A tryptophan sits on the strands that form most of this binding site, with small aliphatic side chains nearby and charged residues around them. The target was a nuclear transport factor 2 family protein from Actinomycetota, possibly one domain of it, and the binder was an 82-residue helical minibinder. Nothing here was measured; every structure and outcome was computed.

Target: MVEHPHAQLIREFHDSQNLFYAGGDQSPVAALLTPDVTWHVPGHSAVAGDYHGRDEVLRYFAARRERANGILRINVRDVLPDDERAVILAEGHASTGGGASSWRSVVIFRMSGGRIAECWVHPYDQTVYDEIWF

Starting binder: DDFDEEDEEQDEYVMGVIEILIRVLMRLLDDNSDINHDSVEEVIDFLIELIEQYGDGADEVEELSERIQAVRRRLQRSRARQ

The binder's first two helices lay across the site. All mutations were made in the binder, each time on the running best.

## Variant 1

V17A/R27Y altered helix 1, where V17 touched target W120 and R27 formed salt bridges with target D82 and E84. Predicted binding was level with the starting design. A17 touched target H122 and Y27 lay against target D82 and D83, suggesting that the salt bridges were replaceable.

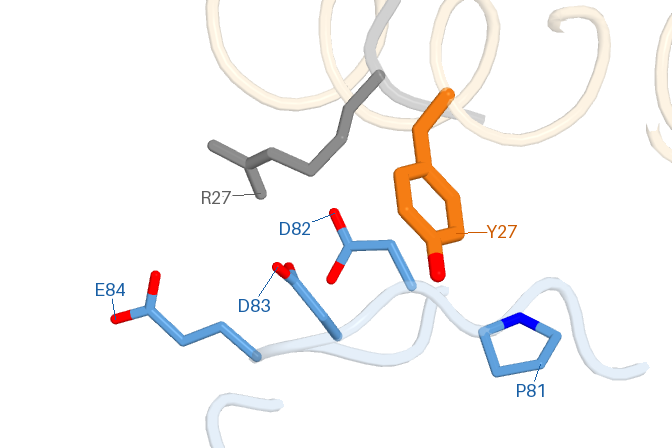
R27Y near target D82, D83 and E84, with the old side chain gray, the new one orange and target residues blue. In every panel, a dashed line is a polar contact in that particular model; the text goes by what most predictions agree on, which may be fewer bonds.

## Variant 2

I20L/R27K/S78R changed I20, which rested on target R85 and I108, the salt-bridging R27, and S78 in helix 3, off the interface. The model suggested higher affinity, making this the running best. L20 also reached target W120, K27 paired with target D83, and R78 made no lasting contact. Leucine may have fitted better, but no mutation was tested alone.

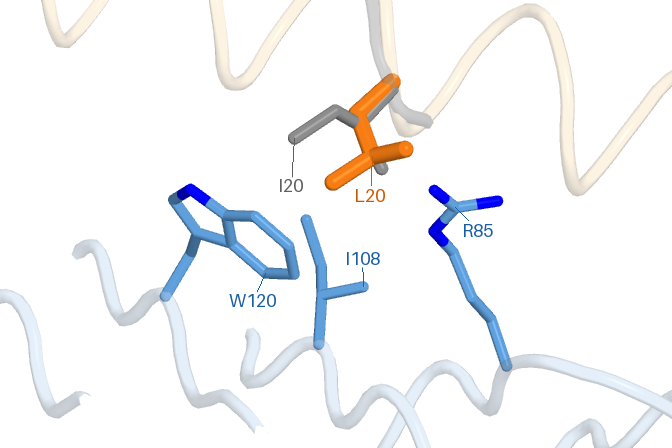
I20L with target R85, I108 and W120.

## Variant 3

E6A/V24I/L28V replaced E6, a loop residue against target H44; V24, against target R85 and V87; and L28, against target L80 and D82. Predicted affinity was unaltered. A6 lost its contact, I24 kept both partners, and V28 touched target L80 and P81, so modest aliphatic swaps seemed tolerable here.

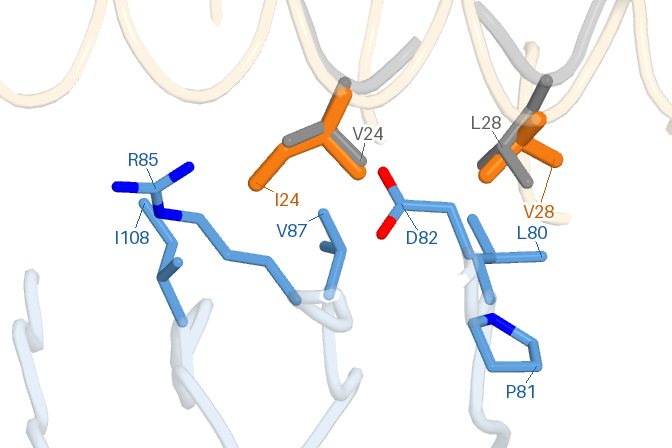
V24I and L28V with target L80, P81, D82, R85 and V87.

## Variant 4

L20Y/V24I/F46Y changed L20 and V24, both beside target R85, and helix 2's F46, which lay on target V106, H122 and Y124. The modelled interaction suffered greatly. Y46 kept its partners, but Y20 lost target W120, I24 traded target R85 for D82, and binder Q10 and Y13 each lost a hydrogen bond to the target backbone. Tyrosine's bulk at 20 may have displaced helix 1.

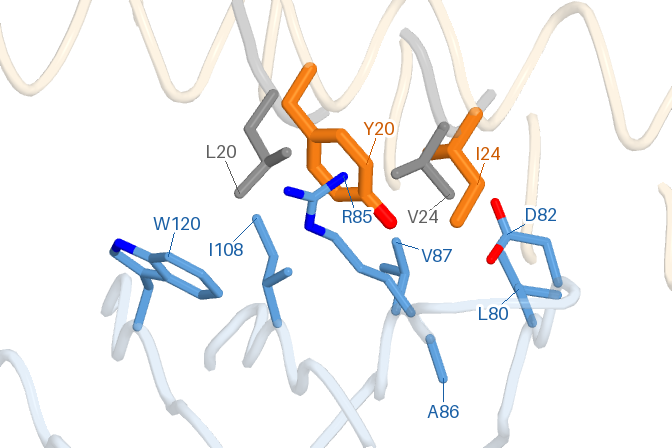
L20Y and V24I with target D82, R85, V87, I108 and W120.

## Variant 5

L20N/S39L replaced L20, against target R85, I108 and W120, and helix 2's S39, hydrogen-bonded to target D78. Predicted binding fell far below the running best. No reliable placement emerged, so the cause was uncertain: asparagine is polar for a hydrophobic patch, and leucine cannot supply serine's hydrogen bond.

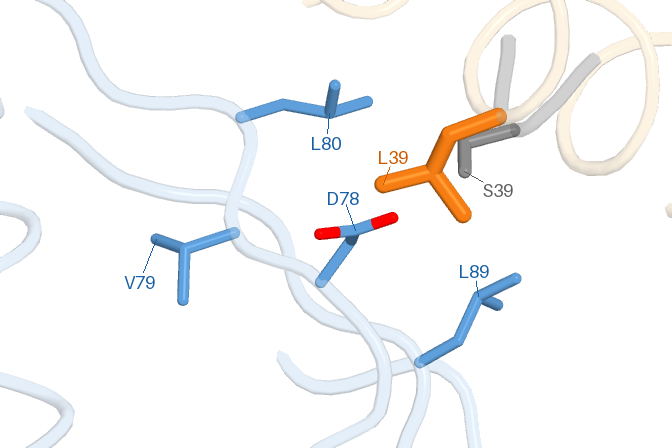
S39L with target D78, L80 and L89.

## Variant 6

E6H/L20K/E42I changed E6 beside target H44, L20 beside target I108, and helix 2's E42, which bridged to target R77 and R104 and hydrogen-bonded to target Y124. The model suggested much lower affinity. It could not settle on a binding position; possibly lysine was ill suited to a partly nonpolar spot beside the positive target R85.

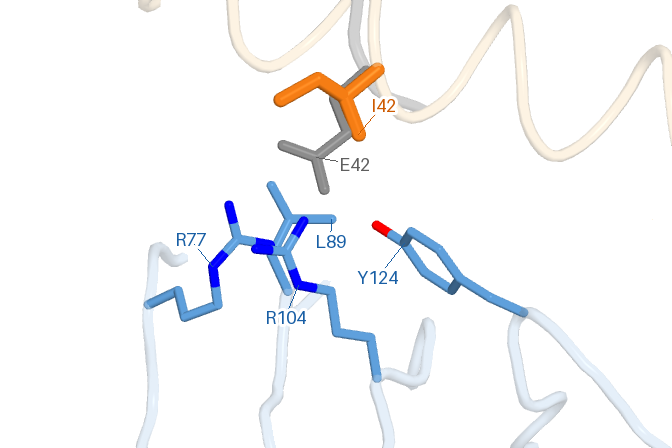
E42I laid onto the earlier design's pose, with target R77, R104 and Y124.

## Variant 7

Y13F/V24L/E42K altered V24 beside target V87, the salt-bridging E42, and Y13, which lay against target H40, P42 and W120 and hydrogen-bonded to the backbone of target H40 and V121. Predicted affinity was compromised. F13 lacked those bonds, L24 kept its partners, and K42 switched to target D78. Binder L28 also left target L80, perhaps reflecting a shifted helix, but no single cause stood out.

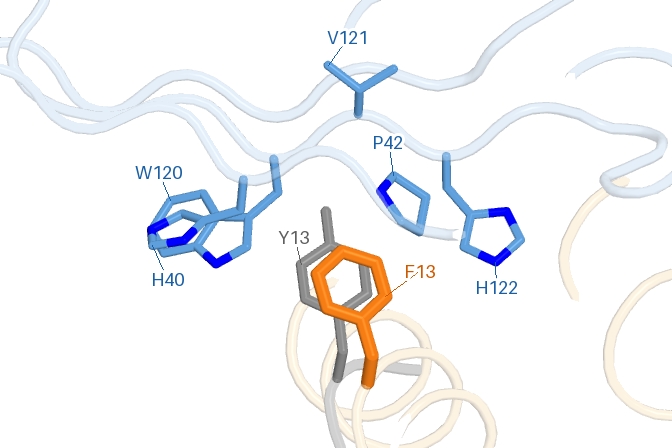
Y13F with target H40, P42, W120, V121 and H122.

## Variant 8

V17G/V24I changed V17, by then only grazing target I108 and W120, and V24, against target R85 and V87. The modelled interaction benefited, and this became the running best. G17 made little contact, I24 kept both partners, and binder Q10 gained a hydrogen bond to target Q126. Helix 1 may have seated better, though neither mutation could claim sole credit.

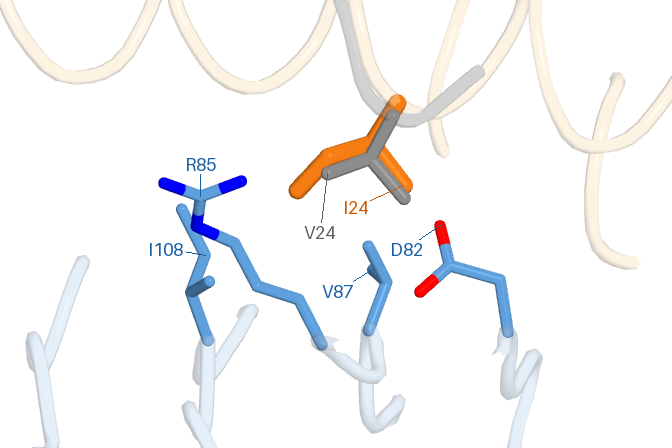
V24I with target D82, R85, V87 and I108.

## Variant 9

F46V/L50R/R67L replaced F46, on target V106, H122 and Y124, and two residues without steady target contacts. Predicted binding dropped below the running best. V46 retained only target Y124, R50 hydrogen-bonded to the backbone of target P123, and L67 stayed clear. Lost packing at 46 may have contributed, as may the change in helix 3.

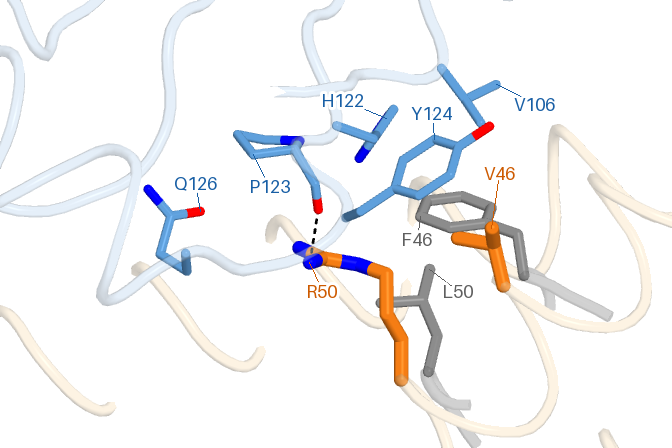
F46V and L50R with target V106, H122, P123 and Y124.

## Variant 10

L50R/I51M changed neighbouring helix 2 residues, neither steadily touching the target. The model left affinity where it was. R50 again bonded to target P123 and M51 made no contact, while binder Q10 lost target Q126, possibly offsetting the new bond.

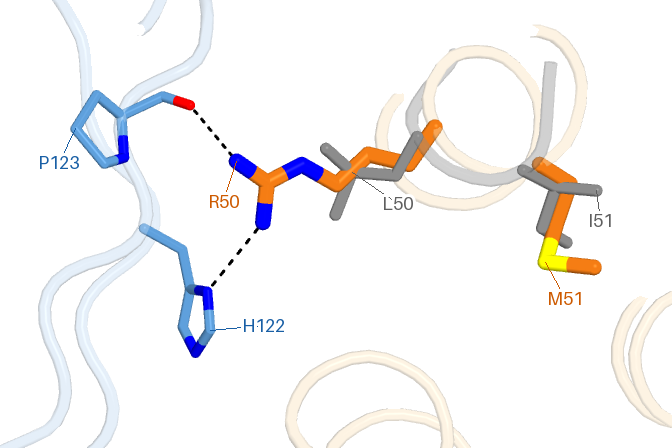
L50R and I51M with target H122 and P123.

## Variant 11

L28V/F46V/L75N shortened L28, on target L80 and D82, and F46, on target V106, H122 and Y124, and changed L75, off the interface. Predicted affinity was unaltered. V28 kept target L80, and V46 held target V106 as well as Y124, unlike in variant 9. Binder V43 gained target V87 and L89, perhaps compensating for the missing ring.

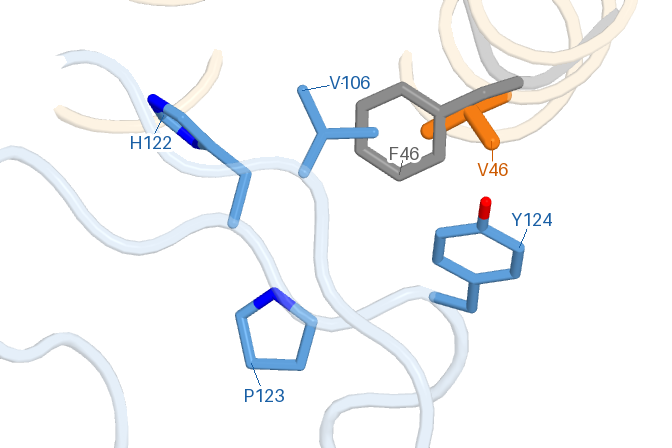
F46V with target V106, H122 and Y124.

## Variant 12

E12R/G17V/L21A changed the noncontacting E12, the barely contacting G17, and L21, which nestled against target V87, V106 and I108. The modelled interaction was essentially unaffected. A21 only brushed the target, but V17 reached target W120 and binder V43 met target V87 and L89, which may have made up the difference.

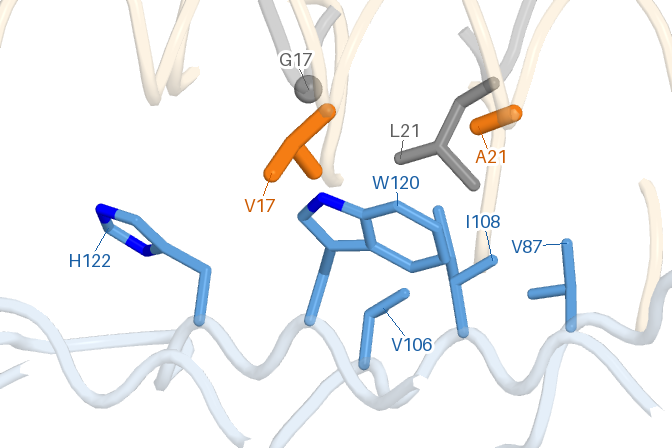
L21A and G17V with target V87, V106, I108 and W120.

## Variant 13

Y13V/I24W/K27H replaced Y13, lodged among target H40, P42 and W120 to H122; I24, on target R85 and V87; and K27, paired with target D82. Predicted binding ranked far below the running best. V13 kept only target W120, and H27 lost the salt bridge. W24 added target L80 and D82 as binder L28 lost both, suggesting crowding alongside an underfilled pocket at 13.

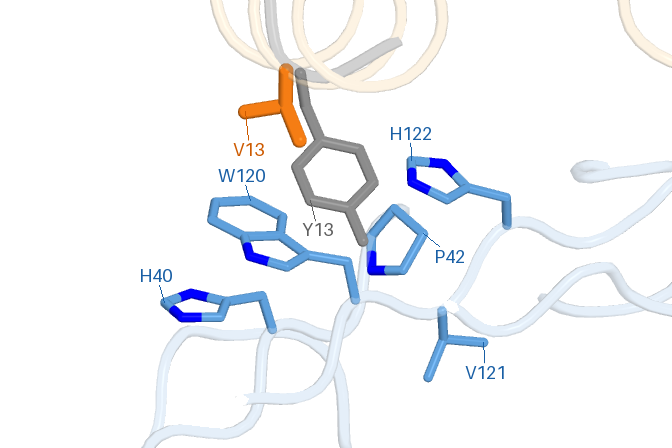
Y13V with target H40, P42, W120 and H122.

## Variant 14

Q10F/Y13W/E42Q changed three hydrogen-bonding residues: Q10 (to target G43 and Q126), Y13 (to target H40 and V121) and E42 (to target Y124). The model suggested sharply lower affinity. All those bonds vanished, along with the salt bridges at 42. F10 scarcely reached the target, and W13 lost contact with target H40, perhaps being too large for the pocket.

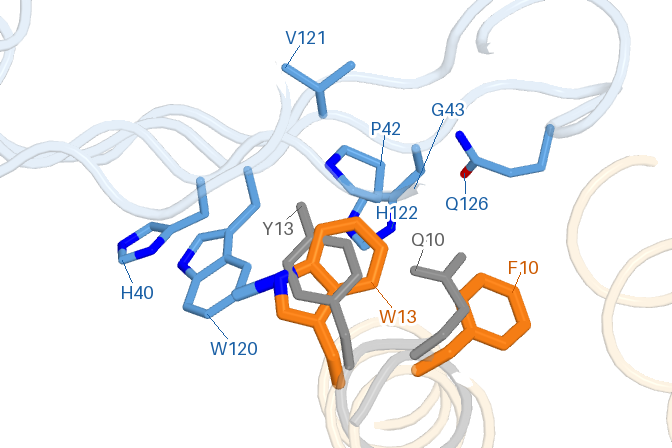
Y13W and Q10F with target H40, G43, W120 and Q126.

## Variant 15

G16L/G17V enlarged two helix 1 glycines with little or no target contact. Predicted affinity was unaltered. Both new side chains merely skimmed target W120, suggesting spare room here and no strict need for glycine.

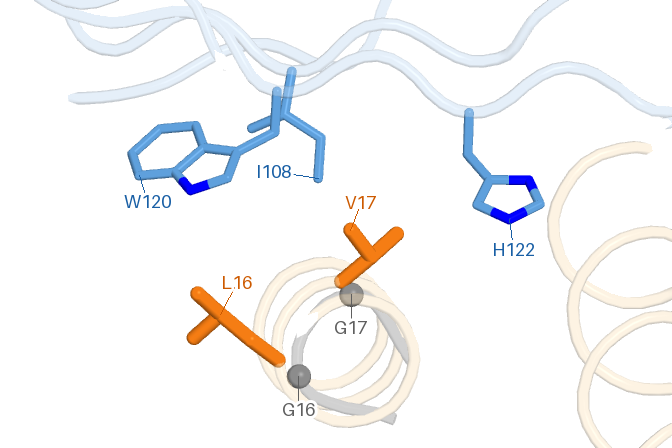
G17V and G16L with target I108, W120 and H122.

## Variant 16

D7Y/E42K replaced loop residue D7, hydrogen-bonded to target H44, and E42, paired with target R77 and R104. The modelled interaction was about the same. Y7 made no lasting contact, while K42 bridged to target D78 and still touched target L89. With both charges nearby, this position could apparently change partners.

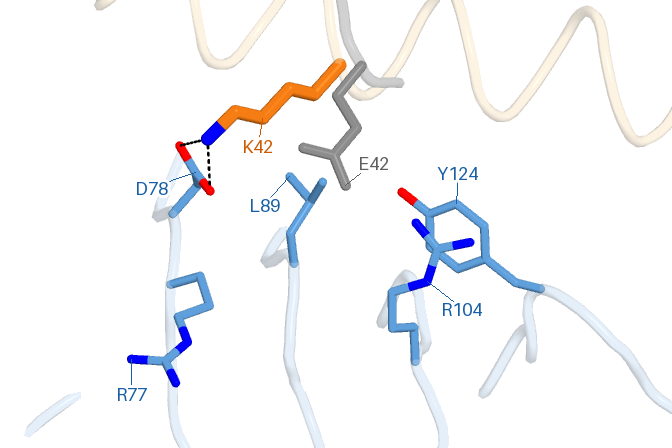
E42K with target R77, D78, L89 and R104.

## Variant 17

Y13E/E42A removed Y13's ring from beside target H40 and W120, and E42's charge from beside target R77 and R104. Predicted binding fell far below the running best. A42 hardly touched target L89, and E13 lost the ring's contacts and approached the negative target D50. Lost packing and repulsion were likely contributors.

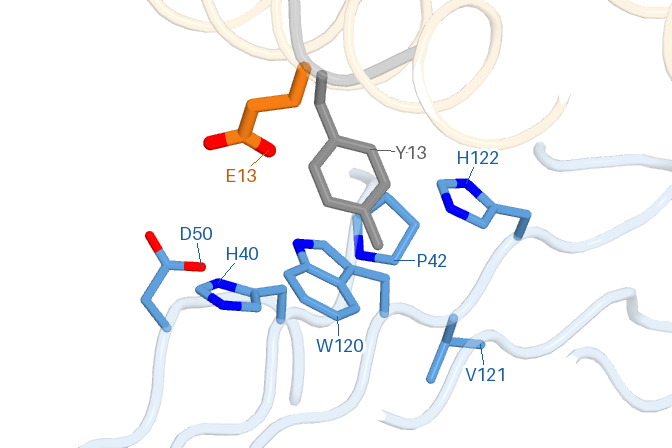
Y13E with target H40, D50, W120 and H122.

## Variant 18

Y13F/E42D removed the hydroxyl of Y13, bonded to target H40 and V121, and shortened the salt-bridging E42. The model left affinity about where it was. F13 kept all the ring's packing, while D42 touched only target L89. The ring therefore seemed more important than these polar contacts, and Y13F alone was unlikely to explain variant 7.

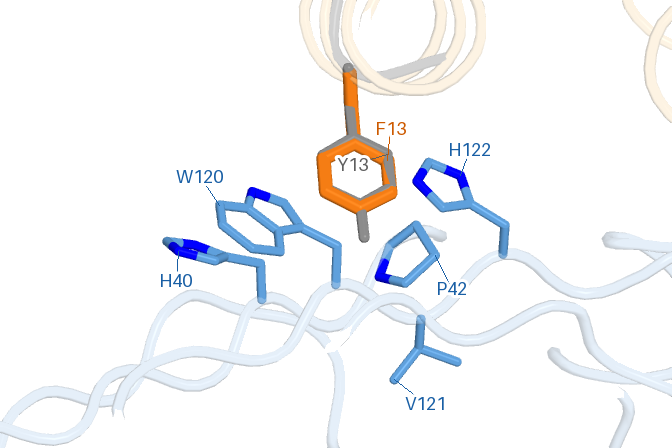
Y13F with target H40, P42, W120, V121 and H122.

## The overall best

Variant 8, carrying V17G/I20L/V24I/R27K/S78R, was the overall best. It had a confidently modelled interface and was predicted to bind better than the starting design.

Final binder: DDFDEEDEEQDEYVMGGIELLIRILMKLLDDNSDINHDSVEEVIDFLIELIEQYGDGADEVEELSERIQAVRRRLQRRRARQ

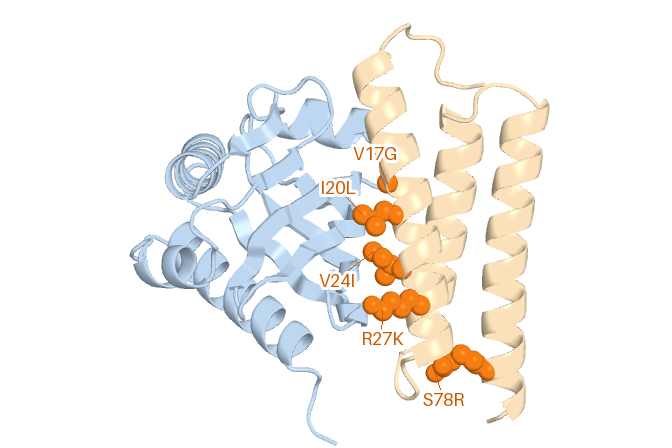
The final complex, with the target pale blue, the binder pale orange and side chains that differ from the start as orange spheres.

## What the target wants

The predictions favored tyrosine or phenylalanine at binder position 13, among target H40, P42, W120 and H122, and a medium aliphatic residue at 20, against target R85 and I108. Binder L21, I24, L28 and F46 covered the hydrophobic surface running from target L80 through V87 and V106 to Y124, although smaller residues at 21, 28 and 46 were sometimes tolerated.

Around this core, binder Q10 and S39 hydrogen-bonded to target G43 and D78, and were replaced only in much poorer variants. The salt bridges at 27 and 42 appeared negotiable, and position 17 accepted glycine, alanine or valine.

Since mutations always came in groups, the warnings remain inferences. The predictions argued against valine, glutamate or tryptophan at 13, tryptophan at 24, and bulky, polar or charged residues at 20.